This site poses a largely hydrophobic problem: a binder has to cover aliphatic side chains spread over helices, strands and loops, while accommodating the polar groups among them. The target is an NAD(P)-binding domain-containing protein from Burkholderiales, possibly just one domain of it, and the binder is a nanobody. All structures and binding effects here are computed, not measured.

Target: MKIGIIGTGNIGGALARKLSAAGHDVRVANSSGTEGARAFAREIGAEPTDVHGAVASVNVIILAIPLPAMRELPAHLFD

Starting nanobody: QVQLVESGGGLVQAGGSLRLSCAASGFISRLSIIYWYRQAPGKEREWVAAIDLLFGLTEYADSVKGRFTISRDNAKNTVYLQMNSLKPEDTAVYYCYVYQRREYWGQGTQVTVSA

Here is the predicted structure of the unmutated complex.
């Protein structure tokens, strides 16, 4: 299953780790863009991406960020 | 369609406890994360706690850590917020929230903590 996760904090990071270990195709994005997510993604065997890559052509999108950070997401991201 | 309905709010003296419920109707994915937020009069809405429905991982705002506990009962499609050692500054309308293709908010439940 292709899973996009926005947010690599406590819950988001733990979900990404557990779902990747279970063999899902996990993409992770955080506020620092693709480069900021790279070290964490490499550690857990996930694909680092920006928020656009986390929502593009995935089966499930998990938003693991608080409300104020969601308002800073690009317009039309989920179109 | 998802609907969230909070309950369990009320008036309580400082040091007391309340348990809030967030009952969900409609389909909720087990990959969803349920949040509690609160809003005091004249203030911005602030995050309180979160739980993921799949593994039950939790996270808390610093202001409530050690006093509040979030939990879930997937069979009942319900998330709970146990609030202990309540303080007047916990007075607020409490909302549950989920993002699943779009935002869903409950209508809120009032919690009032008197000195």

Numbering is sequential along each chain, not by an antibody scheme. Each variant is compared with its parent, the best design up to that point.

## Variant 1

With alanine 50 to tryptophan and tyrosine 99 to leucine, predicted association deteriorates sharply. In the parent, CDR2's Ala50 only grazes target Ile11, while CDR3's Tyr99 rests against target Leu63 and Phe78. The variant has no reliable pose, so crowding at 50 and lost aromatic surface at 99 are only possible explanations.

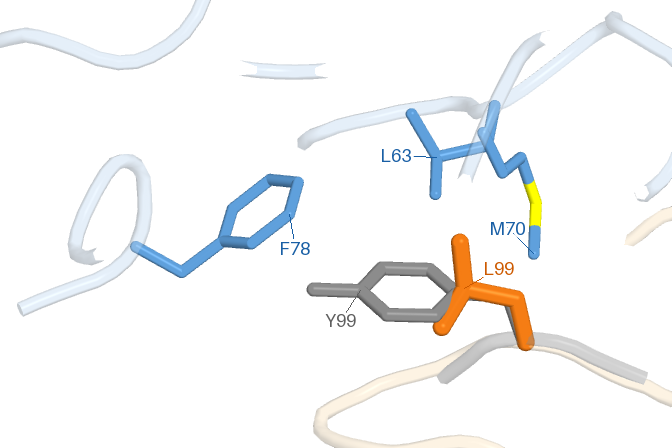
Tyrosine 99 to leucine, laid onto the parent's pose near Leu63, Met70 and Phe78, with the old side chain gray, the new one orange and target residues blue. Only one of the repeated predictions is pictured each time, with dashes for its possible hydrogen bonds; the discussion ignores those that don't recur across predictions.

## Variant 2

Threonine 58 to tryptophan with glutamate 59 to asparagine sends computed affinity down. Thr58 hardly reaches target Ile11, but its CDR2 neighbor Glu59 lies against Ile11 and hydrogen-bonds to target Asn10. The shorter asparagine may fall short of these, though the pose is too uncertain to tell.

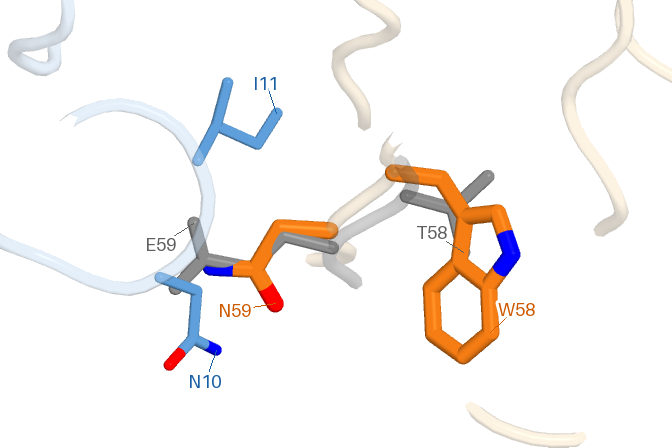
Substitutions to Trp58 and Asn59, near target Asn10 and Ile11.

## Variant 3

Tyrosine 99 to leucine with arginine 101 to aspartate makes a worse predicted binder than the parent. No dependable pose emerges. Arg101 in CDR3 has no stable target contact to lose, which casts suspicion on Leu99, although the charge reversal could also matter.

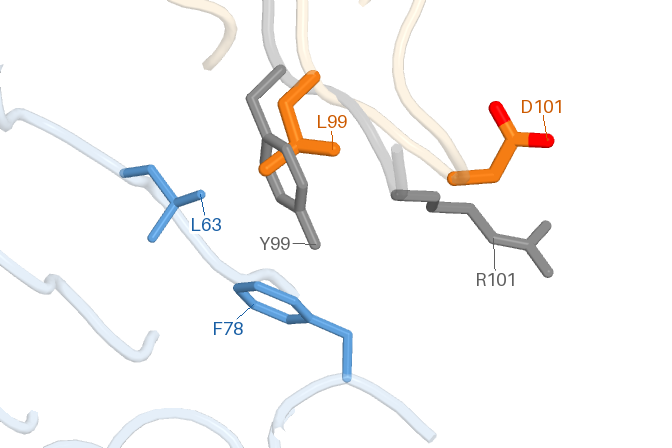
Substitutions to Leu99 and Asp101, with target Leu63 and Phe78.

## Variant 4

Carrying leucine 31 to arginine and tyrosine 35 to isoleucine, the binder is severely impaired in modelled binding. In the parent's CDR1, Leu31 sits against target Leu19, Val60 and Ile62, and Tyr35 hydrogen-bonds to the target backbone at Leu63 and Ile65. The variant's placement is unresolved, but arginine plausibly suits that greasy patch poorly, and isoleucine has no hydroxyl to offer.

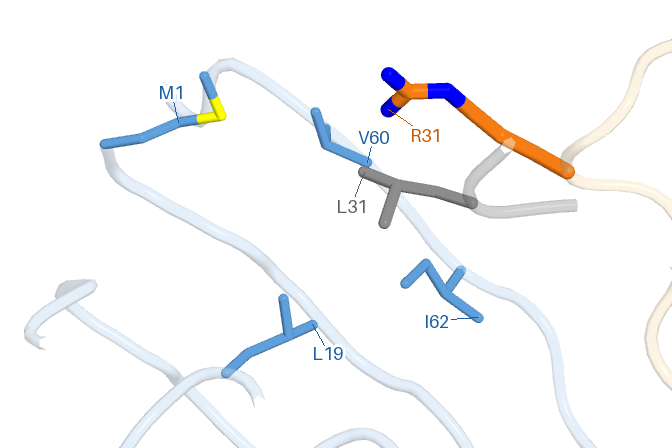
Leucine 31 to arginine, near target Leu19, Val60 and Ile62.

## Variant 5

With leucine 57 to methionine and tyrosine 99 to tryptophan introduced, predicted affinity rises greatly. Met57 in CDR2 keeps leucine's contacts with target Ala14 and Lys18 and adds Leu15. Trp99 keeps target Leu63 and Phe78 and adds Ile61. The flexible chain and broader ring probably cover more nonpolar surface, outweighing the loss of Tyr35's bond to target Ile65 and Tyr97's packing against target Met70. Both substitutions enter the new parent.

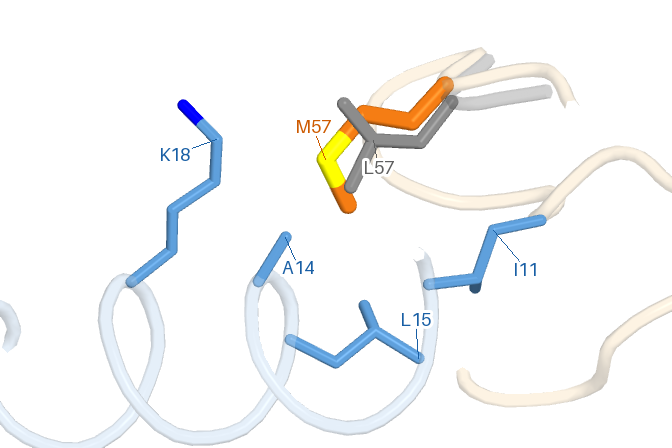
Leucine 57 to methionine, beside target Ala14, Leu15 and Lys18.

## Variant 6

With aspartate 52 to methionine and threonine 58 to methionine, modelled association weakens. In CDR2, Met52 adds target Ile11 to aspartate's Leu15 contact, while Met58 remains peripheral. However, binder Ile33 loses target Leu15 and Ile62, and Met57 loses Lys18. The added contact may come at the expense of neighboring packing.

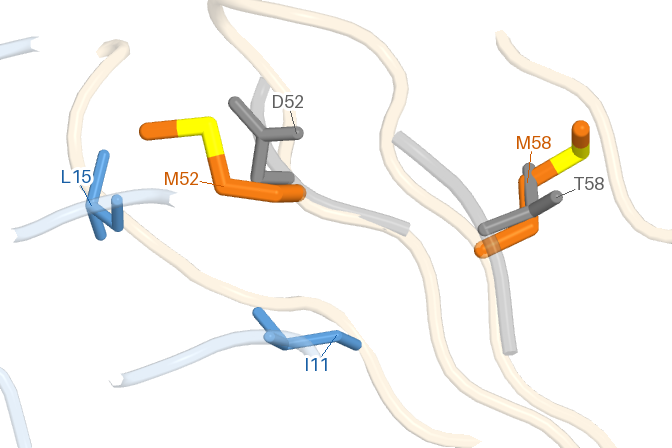
Substitutions to Met52 and Met58, near target Ile11 and Leu15.

## Variant 7

Aspartate 52 to glutamate with phenylalanine 55 to threonine drives predicted affinity far down. Glu52 reaches target Ile11 and Leu15, but Thr55 in CDR2 keeps only Lys18 of phenylalanine's Leu15 and Lys18 contacts. Binder Met57 trades Leu15 for Ile11, and Ile33 loses Leu15 and Ile62. Removing the ring may loosen the cluster around target Leu15.

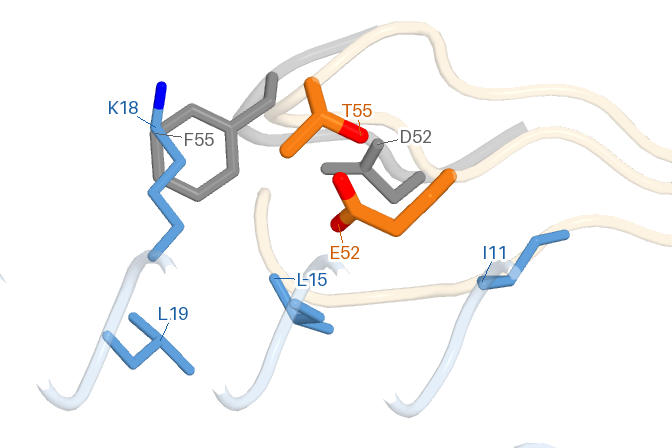
Substitutions to Glu52 and Thr55, near target Ile11, Leu15 and Lys18.

## Variant 8

Tyrosine 35 to serine with glutamate 59 to tyrosine gives a much worse binder in the model. Ser35 loses the bond to the target's Leu63 backbone and finds no lasting replacement. Tyr59 keeps target Ile11 but gives up Asn10. The pose shifts, taking binder Leu31 off Leu19 and Ile33 off Ile11 and Ala64, which suggests that one or both original residues help position the nanobody.

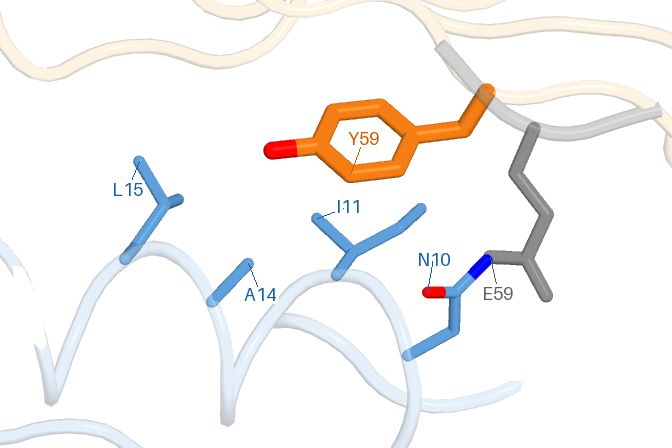
Glutamate 59 to tyrosine, near target Asn10 and Ile11.

## Variant 9

Carrying tryptophan 99 to leucine and arginine 102 to glycine, the binder is expected to be badly impaired. No trustworthy pose remains. Arg102 in CDR3 has no persistent contact, whereas Trp99 spans target Ile61, Leu63 and Phe78. Leucine is probably too small for that patch, though glycine could also loosen the loop.

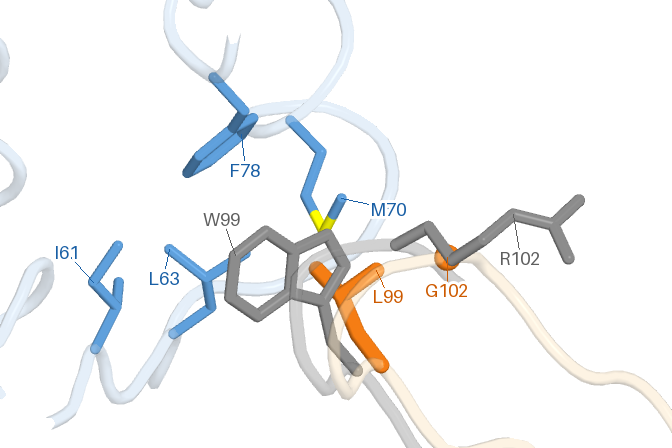
Substitutions to Leu99 and Gly102, with target Ile61, Leu63 and Phe78.

## Variant 10

With serine 29 to leucine and alanine 50 to methionine, computed affinity falls steeply. The parent's Ser29 in CDR1 makes no steady contact, and Ala50 just brushes target Ile11. Without a reliable pose, contacts cannot explain this, but both enlargements at 50 accompany large losses, suggesting little room there.

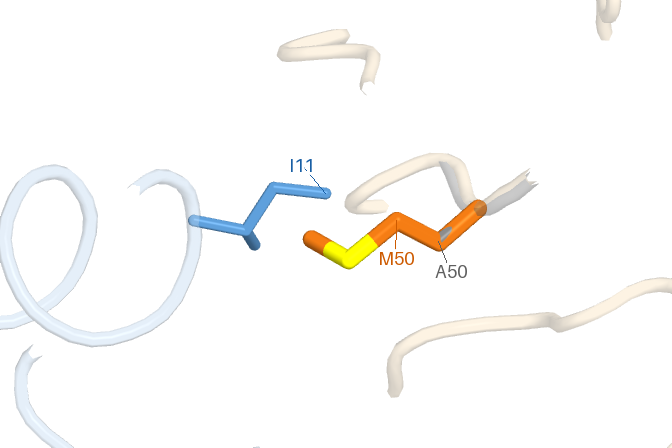
Alanine 50 to methionine, laid onto the parent's pose near target Ile11.

## Variant 11

With tyrosine 35 to valine and phenylalanine 55 to aspartate, predicted association deteriorates heavily. The model cannot settle on a placement. Valine cannot reproduce the bond to the target's Leu63 backbone, and aspartate puts a charge where a ring covers target Leu15. Any attraction to nearby Lys18 apparently fails to compensate.

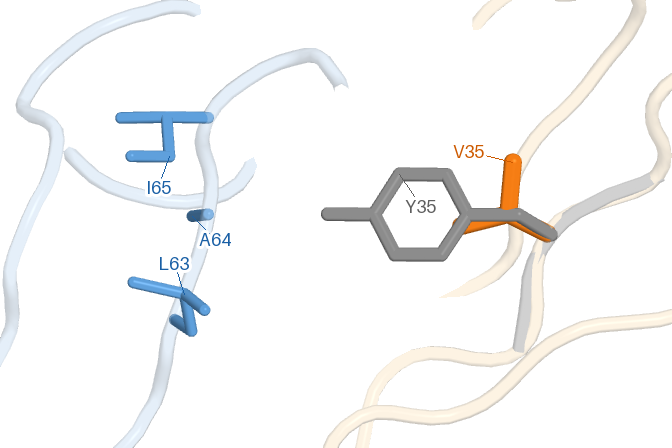
Tyrosine 35 to valine, laid onto the parent's pose near target Leu63, Ala64 and Ile65.

## Variant 12

Isoleucine 33 to valine with leucine 54 to valine sends modelled affinity sharply down. Ile33 in CDR1 touches target Ile11, Leu15, Ile62 and Ala64, while valine, one carbon smaller, retains only Ile11. Position 54 in CDR2 loses just a glancing contact with target Leu19, so underpacking at 33 is the likelier cause.

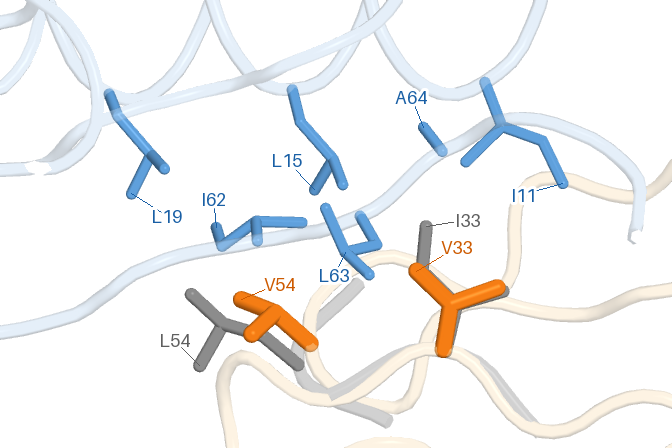
Substitutions to Val33 and Val54, near target Ile11, Leu15, Leu19, Ile62 and Ala64.

## Variant 13

Aspartate 52 to glutamate with tryptophan 99 to tyrosine makes a far worse predicted binder. Glu52 adds target Ile11, Tyr99 keeps Ile61, Leu63 and Phe78, and binder Tyr97 regains target Met70. These contacts do not explain the drop, though tyrosine may fill the patch less completely than tryptophan.

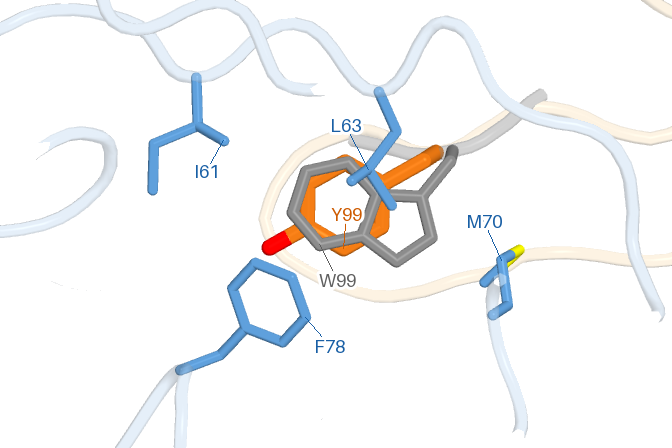
Tryptophan 99 to tyrosine, near target Ile61, Leu63, Met70 and Phe78.

## Variant 14

Carrying serine 32 to alanine and tyrosine 97 to phenylalanine, the binder is improved in computed binding. Position 32 in CDR1 has no steady contact before or after. In CDR3, Tyr97 only skims target Leu67 and Met70, whereas Phe97 settles against Met70, and Glu103 gains a salt bridge to target Arg71. Dropping the hydroxyl may let the ring sit better on this nonpolar surface. Both substitutions carry forward.

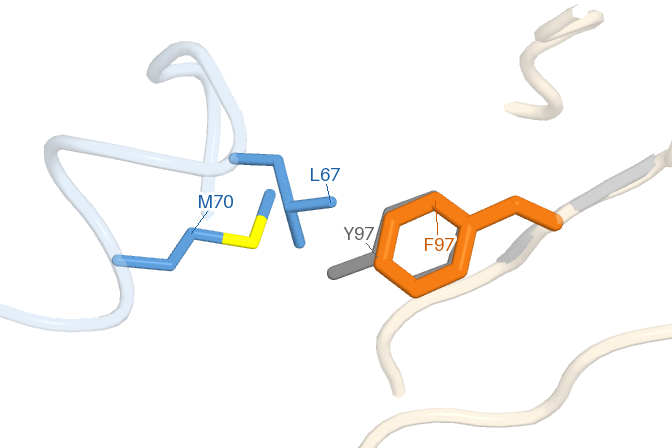
Tyrosine 97 to phenylalanine, beside target Leu67 and Met70.

## Variant 15

With tyrosine 35 to tryptophan and aspartate 52 to glutamate introduced, predicted affinity rises. Trp35 exchanges the bond to the target's Leu63 backbone for packing against Ile65 and Pro66. Glu52 adds target Ile11 to Leu15, while binder Leu31 loses a contact with target Ile3. A large ring at 35 may therefore matter more than the hydrogen bond. Glu52 also appears in two weaker variants, so its own contribution is unclear. This becomes the parent.

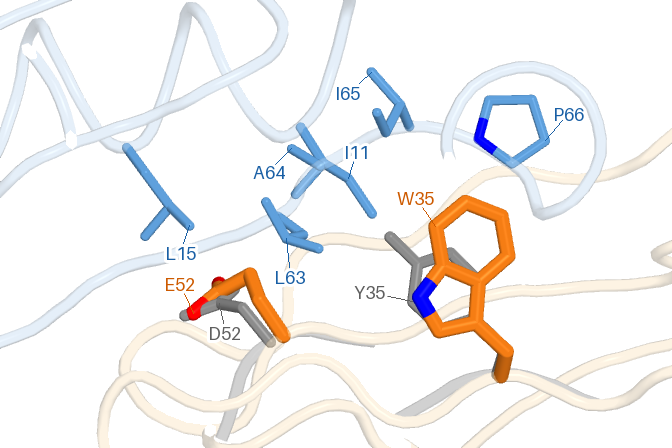
Substitutions to Trp35 and Glu52, near target Ile11, Leu15, Ile65 and Pro66.

## Variant 16

With methionine 57 to isoleucine and tryptophan 99 to phenylalanine, modelled association deteriorates. Ile57 trades target Leu15 for Ile11, and Phe99 loses target Ile61. Binder Phe55 gains target Leu19, and Asn10 bonds to the binder's Thr58 backbone instead of Glu59. Reduced coverage of Leu15 and Ile61 may outweigh those gains.

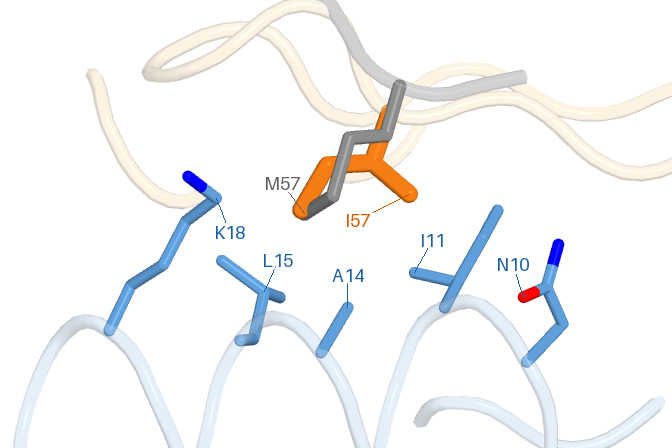
Methionine 57 to isoleucine, near target Ile11, Ala14, Leu15 and Lys18.

## What this target wants

The best design is variant 15, predicted to bind far better than the start, with a confidently modelled interface. It carries Ala32, Trp35, Glu52, Met57, Phe97 and Trp99.

Final sequence: QVQLVESGGGLVQAGGSLRLSCAASGFISRLAIIWWYRQAPGKEREWVAAIELLFGMTEYADSVKGRFTISRDNAKNTVYLQMNSLKPEDTAVYYCFVWQRREYWGQGTQVTVSA

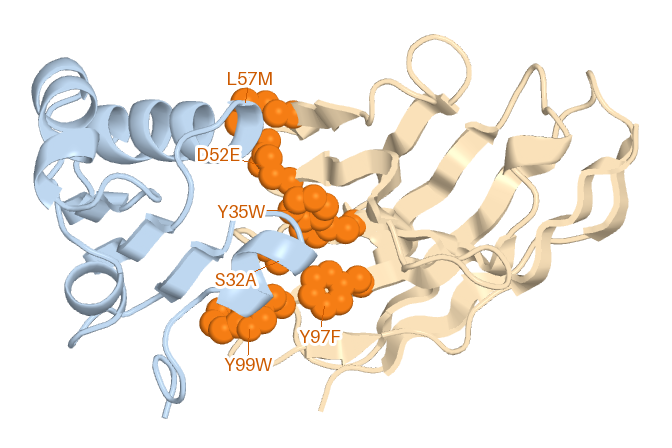
The final complex, with the target pale blue, the binder pale orange and side chains that differ from the start as orange spheres.

Substitutions come in pairs, so individual preferences are inferences. The predictions favor large aromatics on the binder: Trp99 over target Ile61, Leu63 and Phe78, Trp35 against Ile65 and Pro66, and Phe97 on Met70. They also favor aliphatic Leu31 and Ile33 around target Ile62, with Phe55 and flexible Met57 covering Leu15 and Lys18.

The binder's framework supplies Tyr37 and Trp105 at target Leu67 and Trp47 at Pro66, none of them varied here. Polar links run from binder Tyr37 to the Leu67 backbone, Glu59 to Asn10, and Glu103 to Arg71.

The predictions argue against smaller side chains at binder positions 33, 35, 55 and 99, a charge at 31, added bulk at 50 or 58, and replacing Glu59.